The target is the competence protein ComGF from Shimazuella, part of the machinery bacteria use to take up DNA. The binder is an antibody Fv, and each chain is numbered sequentially.

Target: MQLAEYQLWEQFDQFQIQLMYDAANGVKMVESDNHFIMIMKDGREVRYTVKNKQLIRSLKQSEKSPFKGNTILLYHIKKIHYEQLPKGWKMHVTLSDQGAIFKGIAYIWGRIDE

Starting Fv, heavy chain then light chain: VH: QVQLVQSGAEVKKPGSSVKVSCKASGGTFSDLSISWVRQAPGQGLEWMGWILILFGMANYAQKFQGRVIITADESSNTAYMELNSLKSEDTAVYYCAKNILEFDPDGPVTLTLAFDIWGQGTMVTVSS VL: DIVLTQTPLSLPVSLGDQASISCRSSQSVVHSNGETRLHWYLQKPGQSPKLLIYKVSNRASGVPDRFSGSGSGTDFTLKISRVEAEDLGVYFCSQAFALRPVTFGAGTKLELK

This is the structural model for those sequences.
């Protein structure tokens, strides 16, 4: 595995863990444009969005609050595709840097009322 | 605070299996992540794998893939490590240890794999 | 796997000395997000290891200020400003760059001259 491929791959386990913990408290999940949003039991919202080839997580504390707390979860995004499943979602991720390519699937298992 | 108490020492024959228990007290068991680490006599530390208890999600070191099974039982607040097809070189003290999970109310959850709380260790001896 | 090389393997000291222990990784352990999962443990004779420092420089709960960690890239250092008797034992560094595998250095024994 080239160094560039390893640097792409190393991000993915922690990213998967983050998605699973966010989803564990989610009651609804919505894809809209380039956003993926999890609505939490306590009314907070978590948003995942791609900006500048980075997947960014932000948090909305209440309905009237803006999304804040931007955290980069993945670098070098080439493409993300969301696929809805009966009990969750798949996130298909393609990362690309310096000729290296990594493709991975992150599973989102949690409570989904819709 | 979280405490981890392990099962007692075991003597095993080559080819058999061992299942070491790690009972947690304090805190919320399902919120824990547990690693298993072993230390052969007079030697250094060797990581075997971790589990995220809430999800039952386990990952293993390549060396142990196919021989080790890490599980948790939420009803008894106990994590387990089972090592199969034992060899004499598996003679070691086996530790369970709690991984630090960093929870930021406004930020991400991070698994750092720093082991902040350790069980007392379980000596497993494999001899013919 | 990422190999961690500790130097020295044995460090004889007098109480009150400063001590410095090196951990060098076979490749960079700095994640693309800037995080470095490099940790330090002390194991006293007959005891379980005990976390001292996590993520390069953060002291674990209850660890005295005389312990400090530093470094970046491939070169990391644990320092003890004034060695006490309770500090004697074997020091291990560890890394968790990709969340698997976790690897440890071979250890540095801090012992009295």
């Amino acid at each position: 595995m080239q160094l560039a491929e390893y640097q792409l791959w190393e991000q993915f386990d922690q990213f998967q863990i983050q998605l699973m913990y966010d989803a564990a408290n989610g009651v609804k999940m919505v894809e809209s444009d380039n956003h993926f949003i999890m609505i939490m039991k306590d009314g907070r919202e978590v948003r995942y969005t791609v900006k500048n080839k980075q997947l960014i997580r932000s948090l909305k504390q209440s309905e009237k609050s803006p999304f804040k707390g931007n955290t980069i979860l993945l670098y070098h995004i080439k493409k993300i595709h969301y696929e809805q499943l009966p009990k969750g979602w798949k996130m298909h991720v393609t990362l690309s840097d310096q000729g290296a390519i990594f493709k991975g699937i992150a599973y989102i298992w949690g409570r989904i009322d819709e | 605070q979280v405490q981890l108490v392990q099962s007692g020492a075991e003597v095993k024959k080559p080819g058999s299996s061992v299942k070491v228990s790690c009972k947690a007290s304090g805190g919320t068991f399902s919120d824990l992540s547990i690693s298993w680490v072993r230390q052969a006599p007079g030697q250094g530390l060797e990581w075997m794998g971790w589990i995220l208890i809430l999800f039952g999600m386990a990952n293993y070191a390549q060396k142990f893939q196919g021989r080790v099974i890490i599980t948790a039982d939420e009803s008894s607040n106990t994590a387990y490590m089972e090592l199969n097809s034992l060899k004499s070189e598996d003679t070691a003290v086996y530790y369970c240890a709690k991984n630090i999970l960093e929870f930021d109310p406004d930020g991400p959850v991070t698994l750092t794999l720093a082991f902040d709380i350790w069980g007392q260790g379980t000596m497993v001896t494999v001899s013919s | 796997d990422i190999v961690l090389t500790q130097t020295p393997l044995s460090l004889p000291v007098s109480l009150g000395d400063q001590a410095s222990i090196s951990c060098r990784s076979s490749q960079s352990v700095v994640h693309s997000n800037g995080e470095t999962r490099l940790h330090w443990y002390l194991q006293k004779p007959g005891q379980s290891p005990k976390l001292l420092i996590y993520k390069v420089s953060n002291r674990a709960s209850g660890v005295p200020d005389r312990f400090s960690g530093s470094g970046s890239g491939t070169d990391f250092t644990l320092k003890i400003s004034r060695v006490e008797a309770e500090d004697l034992g074997v020091y291990f560094c560890s890394q968790a760059f990709a969340l698997r595998p976790v690897t440890f250095g071979a250890g540095t024994k801090l012992e009295l001259k």

Everything below, structures and outcomes alike, is a structure model's prediction that no experiment has tested.

The starting design sits mainly on a target helix. Heavy-chain Trp50 and Leu52 rest against target Ile17, while heavy-chain Phe55 covers target Met20, Tyr21 and Ala24. The long third heavy-chain loop runs alongside, its backbone hydrogen-bonding to target Gln14, Gln18, Arg44 and Arg57. The light chain takes the other end: His31 and Ser32 hydrogen-bond to target Glu10, Phe97 touches Tyr6 and Glu10, Leu99 touches Asp13 and Gln14, and Arg100 forms a salt bridge with Asp13.

Each variant is compared with the parent sequence, the best design so far. For each one, try to guess the outcome before reading the answer.

### Variant 1: heavy-chain positions 55 and 103

Q: Heavy-chain Phe55 to Leu and heavy-chain Phe103 to Tyr are made together. Phe55 covers target Met20, Tyr21 and Ala24; Phe103 lies against Tyr21. What happens?

A: The variant performs about level with the parent sequence in silico, and the parent stays. Leu55 keeps Met20 and Tyr21 but loses Ala24, and Tyr103 still meets Tyr21. Both substitutions keep much of the original nonpolar character, which probably explains the small effect.

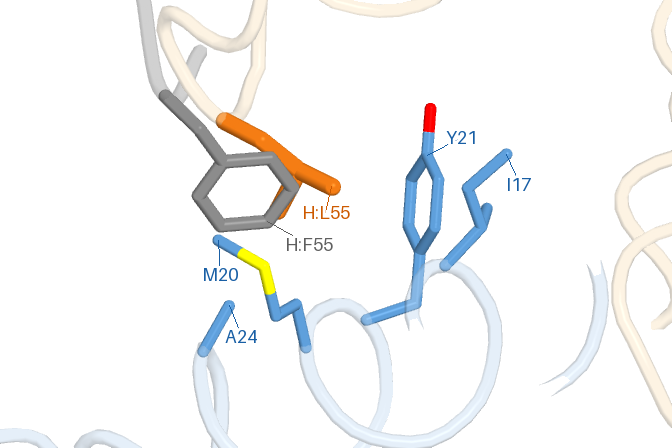
Heavy-chain Phe55 to Leu, with the old side chain in gray, the new one in orange and target Ile17, Met20, Tyr21 and Ala24 in blue. In every panel, a dashed line is a polar contact in that particular model; the discussion ignores those that don't recur across predictions.

### Variant 2: heavy-chain position 107

Q: Heavy-chain Gly107, whose backbone hydrogen-bonds to target Arg57, becomes Asn. Does a side chain fit here?

A: By the model, it is about as likely to bind as the parent sequence, which is kept. Asn107 has only slight contact with Arg57, but heavy-chain Pro105 takes over a backbone hydrogen bond to that residue and heavy-chain Asp106 forms a salt bridge with target Arg44. Backbone hydrogen bonds to Gln14 disappear, so gains and losses may roughly cancel.

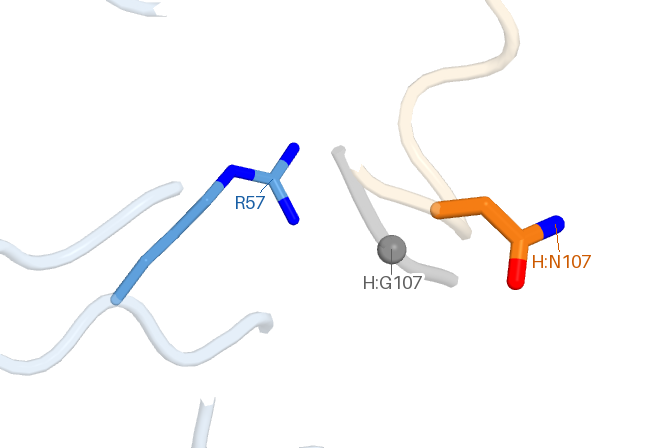
Heavy-chain Gly107 to Asn beside target Arg57.

### Variant 3: light-chain positions 32 and 99

Q: Light-chain Ser32 to Arg and light-chain Leu99 to Arg are combined. Ser32 hydrogen-bonds to target Glu10; Leu99 touches Asp13 and Gln14. Do two positive charges help?

A: The variant underperforms in silico, and the parent sequence stands. Arg32 reaches target Gln7, Tyr75 and His76, and Arg99 forms a salt bridge with Asp13. Yet light-chain Arg100 loses its own salt bridge with Asp13, so one charge pair may simply replace another. The pair leaves each substitution's share unknown.

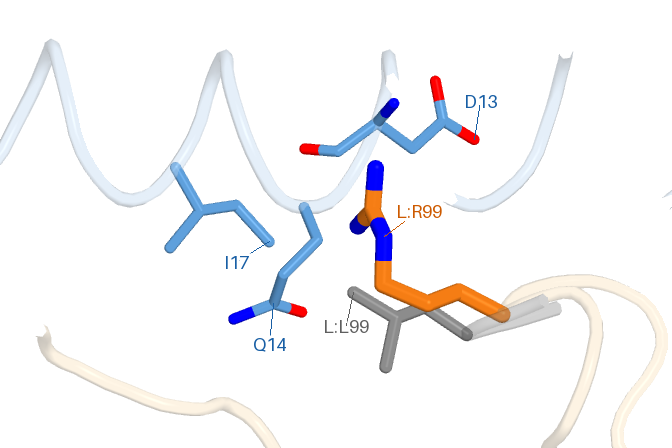
Light-chain Leu99 to Arg near target Asp13, Gln14 and Ile17.

### Variant 4: heavy-chain position 55 and light-chain position 97

Q: Heavy-chain Phe55 to Leu returns, now with light-chain Phe97 to Asn. Phe97 rests on target Tyr6 and Glu10. How does this pair fare?

A: It is less likely to bind than the parent sequence, by the model, and is dropped. Leu55 again keeps Met20 and Tyr21 without Ala24. Asn97 hydrogen-bonds to Glu10 but gives up Tyr6, and the loss of a large aromatic surface is a plausible cause, though the pair doesn't prove it.

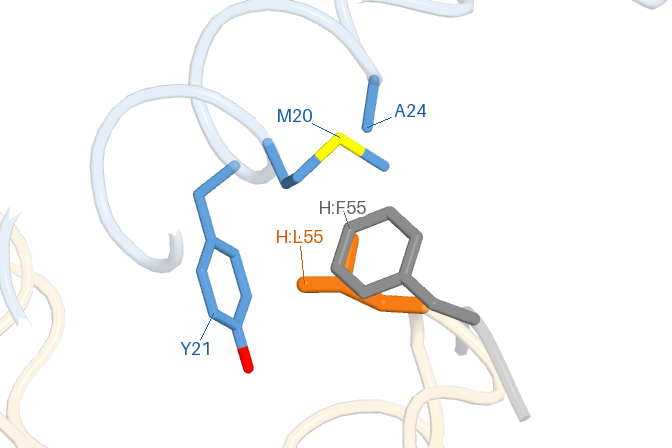
Heavy-chain Phe55 to Leu near target Met20, Tyr21 and Ala24.

### Variant 5: light-chain position 99

Q: Light-chain Leu99, in contact with target Asp13 and Gln14, becomes Gln. Is a polar side chain of similar size a fair exchange?

A: No: this variant underperforms the parent sequence in silico, so Leu99 remains. Gln99 makes only light contact with Glu10, Asp13 and Gln14. Light-chain Arg37 gains a salt bridge with Glu10, but that evidently doesn't compensate. The likely reason is the loss of nonpolar contact.

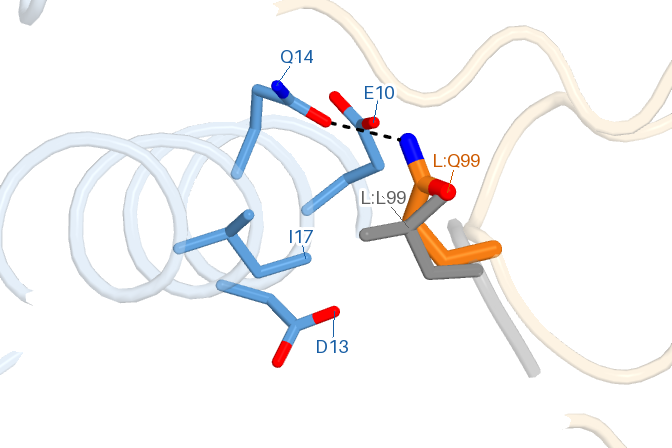
Light-chain Leu99 to Gln near target Glu10, Asp13, Gln14 and Ile17.

### Variant 6: heavy-chain position 101 and light-chain position 99

Q: Heavy-chain Leu101, which grazes target Tyr21, becomes His, while light-chain Leu99 becomes Tyr. Leu99 touches Asp13 and Gln14. Does a larger ring help?

A: The model rates the variant less likely to bind, and the parent sequence is unchanged. His101 still only grazes Tyr21. Tyr99 keeps both old contacts and adds Ile17, but light-chain Arg100 loses its salt bridge with Asp13. The bulkier ring may crowd that neighbor, though His101 could also contribute.

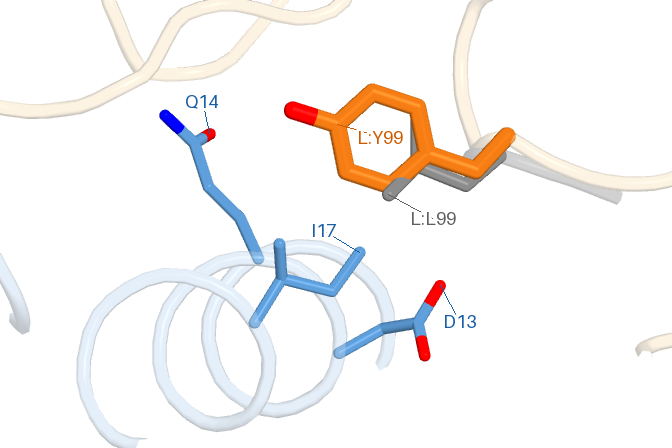
Light-chain Leu99 to Tyr near target Asp13, Gln14 and Ile17.

### Variant 7: heavy-chain position 55 and light-chain position 98

Q: Heavy-chain Phe55 to Tyr joins light-chain Ala98 to Pro. Phe55 covers target Met20, Tyr21 and Ala24; Ala98 touches Trp9 and Glu10. What follows?

A: The variant underperforms by a wide margin in silico, and neither substitution is kept. The model can't place the new side chains reliably, so there are no contacts to interpret. Proline's rigidity may disturb the light-chain loop, but the pair hides which change matters.

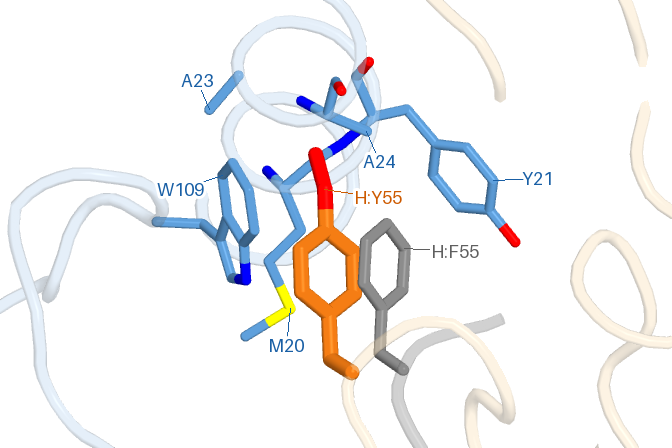
Heavy-chain Phe55 to Tyr near target Met20, Tyr21, Ala23, Ala24 and Trp109.

### Variant 8: heavy-chain position 54 and light-chain position 32

Q: Heavy-chain Leu54, lightly touching target Tyr21 and Ala24, becomes Met; light-chain Ser32, hydrogen-bonded to Glu10, becomes Ile. Is losing that hydrogen bond costly?

A: Apparently not: the variant outperforms the parent sequence in silico and becomes the new parent, carrying both substitutions. Met54 settles against Tyr21, and Ile32 against Tyr75. Added nonpolar contact with two tyrosines is the likely benefit, but credit can't be divided between the two.

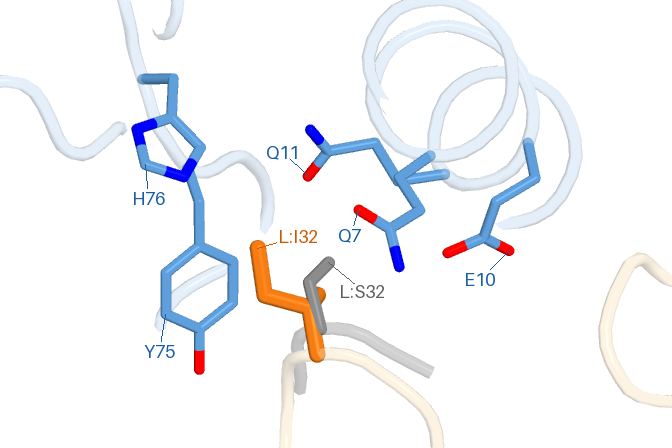
Light-chain Ser32 to Ile near target Gln7, Glu10, Gln11, Tyr75 and His76.

### Variant 9: heavy-chain positions 52 and 107

Q: Heavy-chain Leu52 to Lys is paired with heavy-chain Gly107 to Ser. Leu52 lies on target Ile17; Gly107 now only grazes Arg57. Can the site take a lysine?

A: The variant is far less likely to bind, by the model, and the parent sequence is retained. Neither new side chain gets a reliable position. A positive charge suits nonpolar Ile17 poorly, which may be the cause, but the serine came along too.

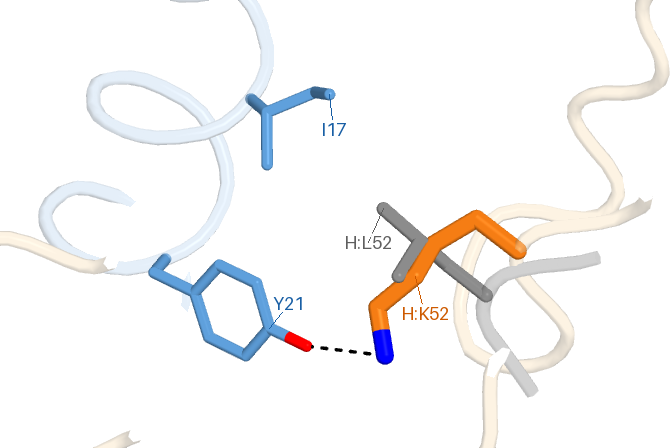
Heavy-chain Leu52 to Lys near target Ile17 and Tyr21.

### Variant 10: heavy-chain position 55 and light-chain position 100

Q: Heavy-chain Phe55 to Tyr is tried again, this time with light-chain Arg100 to Gly. Phe55 covers target Met20, Tyr21 and Ala24; Arg100 lies on Trp9 in this parent. What is the result?

A: It falls far behind the parent sequence in silico and is discarded. Tyr55 keeps all three contacts and its side chain hydrogen-bonds to the backbone of Met20. Gly100 touches nothing. Losing a positive charge near acidic Glu10 and Asp13 is a plausible reason, though not an isolated one.

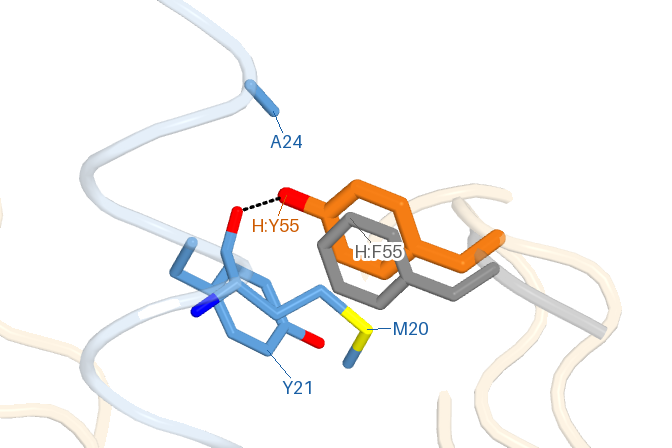
Heavy-chain Phe55 to Tyr near target Met20, Tyr21 and Ala24.

### Variant 11: heavy-chain position 52

Q: Heavy-chain Leu52, resting on target Ile17, becomes Asn. Can a small polar group serve instead?

A: The variant underperforms in silico, and Leu52 stays in the parent sequence. Asn52 hydrogen-bonds to Tyr21 but abandons Ile17, and the heavy-chain backbone hydrogen bonds to Gln14 vanish. Nonpolar contact with Ile17 seems to be worth more than the new hydrogen bond.

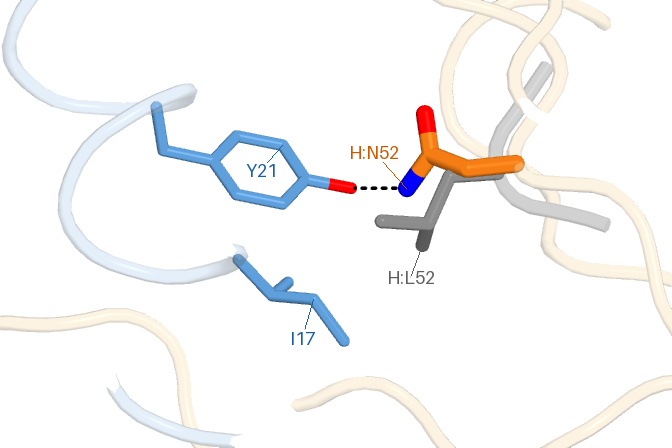
Heavy-chain Leu52 to Asn near target Ile17 and Tyr21.

### Variant 12: light-chain position 33

Q: Light-chain Asn33, against target Tyr75, becomes Glu. Does a negative charge matter here?

A: Barely: the model finds the variant about as likely to bind, and the parent sequence continues. Glu33 still touches Tyr75. Elsewhere, light-chain Arg37 gains a salt bridge with Glu10 while heavy-chain backbone hydrogen bonds to Gln14 and Gln18 are lost, a possible balance.

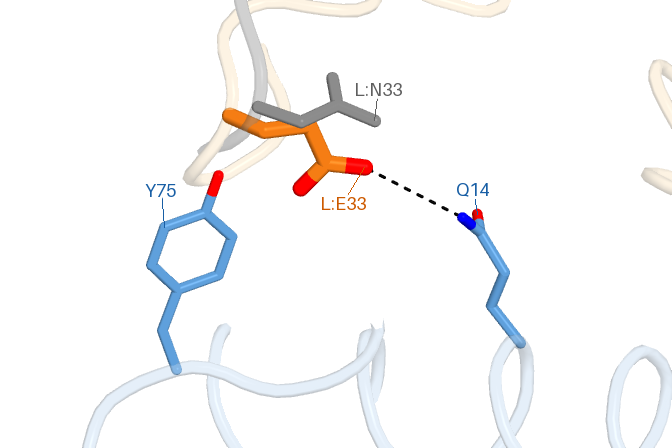
Light-chain Asn33 to Glu near target Gln14 and Tyr75.

### Variant 13: heavy-chain position 55

Q: Heavy-chain Phe55 becomes Trp, with no other change. Phe55 covers target Met20, Tyr21 and Ala24. Is a bigger aromatic better?

A: By the model it is less likely to bind, so Phe55 is kept in the parent sequence. Trp55 holds Met20 and Tyr21 but loses Ala24. The larger ring system may simply be too bulky for this spot.

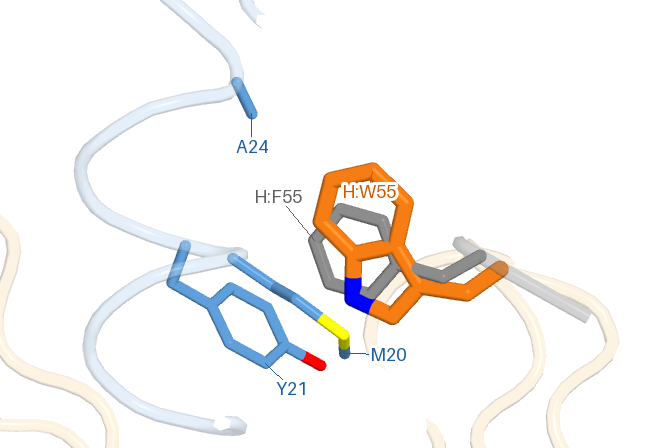
Heavy-chain Phe55 to Trp near target Met20, Tyr21 and Ala24.

### Variant 14: light-chain position 97

Q: Light-chain Phe97, on target Tyr6 and Glu10, becomes Leu. Is the aromatic ring essential?

A: The prediction shows no real difference, and the parent sequence is retained. Leu97 touches the same two residues, suggesting that nonpolar bulk can serve without a ring. Nearby, light-chain His31 trades its hydrogen bond to Glu10 for contact with Gln11.

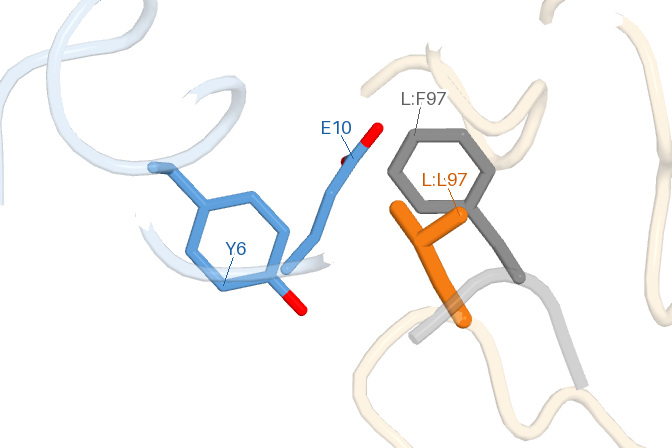
Light-chain Phe97 to Leu near target Tyr6 and Glu10.

### Variant 15: heavy-chain position 108

Q: Heavy-chain Pro108, resting on target Thr71, becomes Thr. What does this loop gain or lose?

A: The variant outperforms its parent in silico, and Thr108 joins the parent sequence. Thr108 itself makes only slight contact with Gln18, Arg57 and Thr71, but the backbone of heavy-chain Gly107 gains a hydrogen bond to Gln18. A polar side chain may suit these polar neighbors, though the contacts explain the gain only in part.

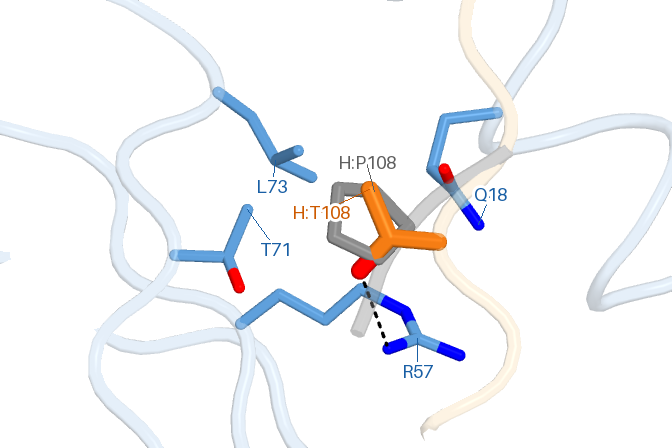
Heavy-chain Pro108 to Thr near target Gln18, Arg57, Thr71 and Leu73.

### Variant 16: light-chain position 29

Q: Light-chain Val29, which makes no lasting contact with the target, becomes Leu. Should anything change?

A: Nothing notable does: the variant matches the parent sequence in silico, and Val29 stays. Leu29 doesn't reach the target either, and the two side chains are similarly nonpolar.

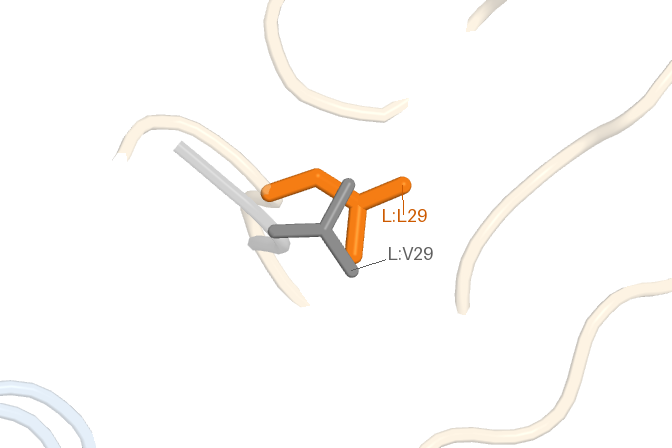
Light-chain Val29 to Leu, with no target residue close enough to be drawn.

### Variant 17: heavy-chain position 104 and light-chain position 98

Q: Heavy-chain Asp104, away from the target, becomes Thr, and light-chain Ala98, touching target Tyr6, Trp9 and Glu10, becomes Ser. Does the pair shift the balance?

A: The two designs come out about equally likely to bind, by the model, and the parent sequence is unchanged. Thr104 remains clear of the target. Ser98 replaces its earlier contacts with a hydrogen bond to Tyr6, perhaps an even trade for so small a side chain.

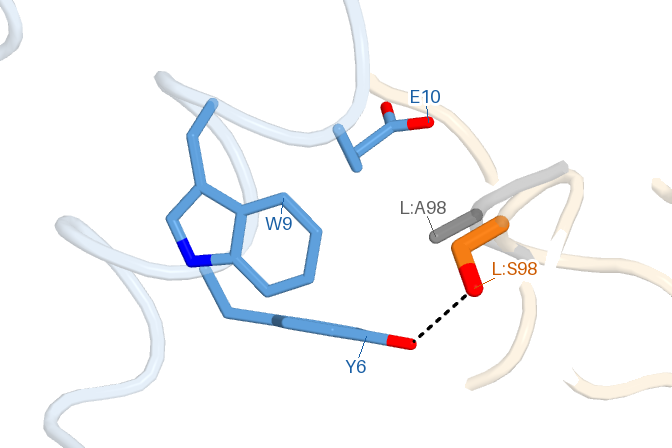
Light-chain Ala98 to Ser near target Tyr6, Trp9 and Glu10.

### What this target wants

The overall best is the parent sequence left after the last variant. It carries heavy-chain Leu54 to Met and Pro108 to Thr, plus light-chain Ser32 to Ile, and it outperforms the starting design by a wide margin in silico.

Final Fv, heavy chain then light chain: VH: QVQLVQSGAEVKKPGSSVKVSCKASGGTFSDLSISWVRQAPGQGLEWMGWILIMFGMANYAQKFQGRVIITADESSNTAYMELNSLKSEDTAVYYCAKNILEFDPDGTVTLTLAFDIWGQGTMVTVSS VL: DIVLTQTPLSLPVSLGDQASISCRSSQSVVHINGETRLHWYLQKPGQSPKLLIYKVSNRASGVPDRFSGSGSGTDFTLKISRVEAEDLGVYFCSQAFALRPVTFGAGTKLELK

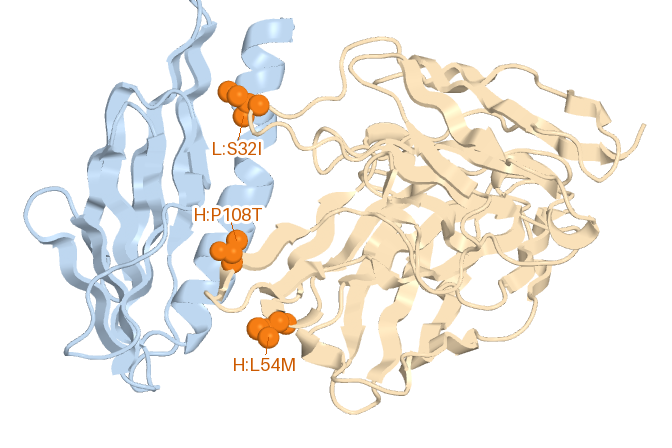
The whole final complex, with the target in pale blue, the binder in pale orange and the side chains that differ from the start as orange spheres.

The predictions favor a nonpolar heavy-chain surface over target Ile17, Met20 and Tyr21. Position 52 wants a nonpolar side chain such as Leu: Asn does worse alone, and Lys does much worse in a pair. Position 55 favors Phe. Trp is worse alone, Tyr appears only in two poor pairs, and Leu gives mixed results in pairs. Met54 looks useful, but its gain is shared with light-chain Ile32, which sits against Gln11, Tyr75 and His76.

On the light chain, Leu99 is best kept: Gln is worse alone, and Arg and Tyr are worse in pairs. Position 97 accepts Phe or Leu, while Asn is doubtful. Arg100 pairs with target Asp13, and its loss coincides with a large drop, though in a pair. Pro at position 98 carries similar suspicion, whereas Ser there seems tolerable.

In the third heavy-chain loop, Thr108 is favored over Pro, and backbone hydrogen bonds to Gln14 and Gln18 help hold the final pose. Asn at heavy-chain 107, Glu at light-chain 33 and Leu at light-chain 29 change little. Above all, the predictions advise against trading nonpolar contact on the helix for polar or charged groups, even when these find a new partner.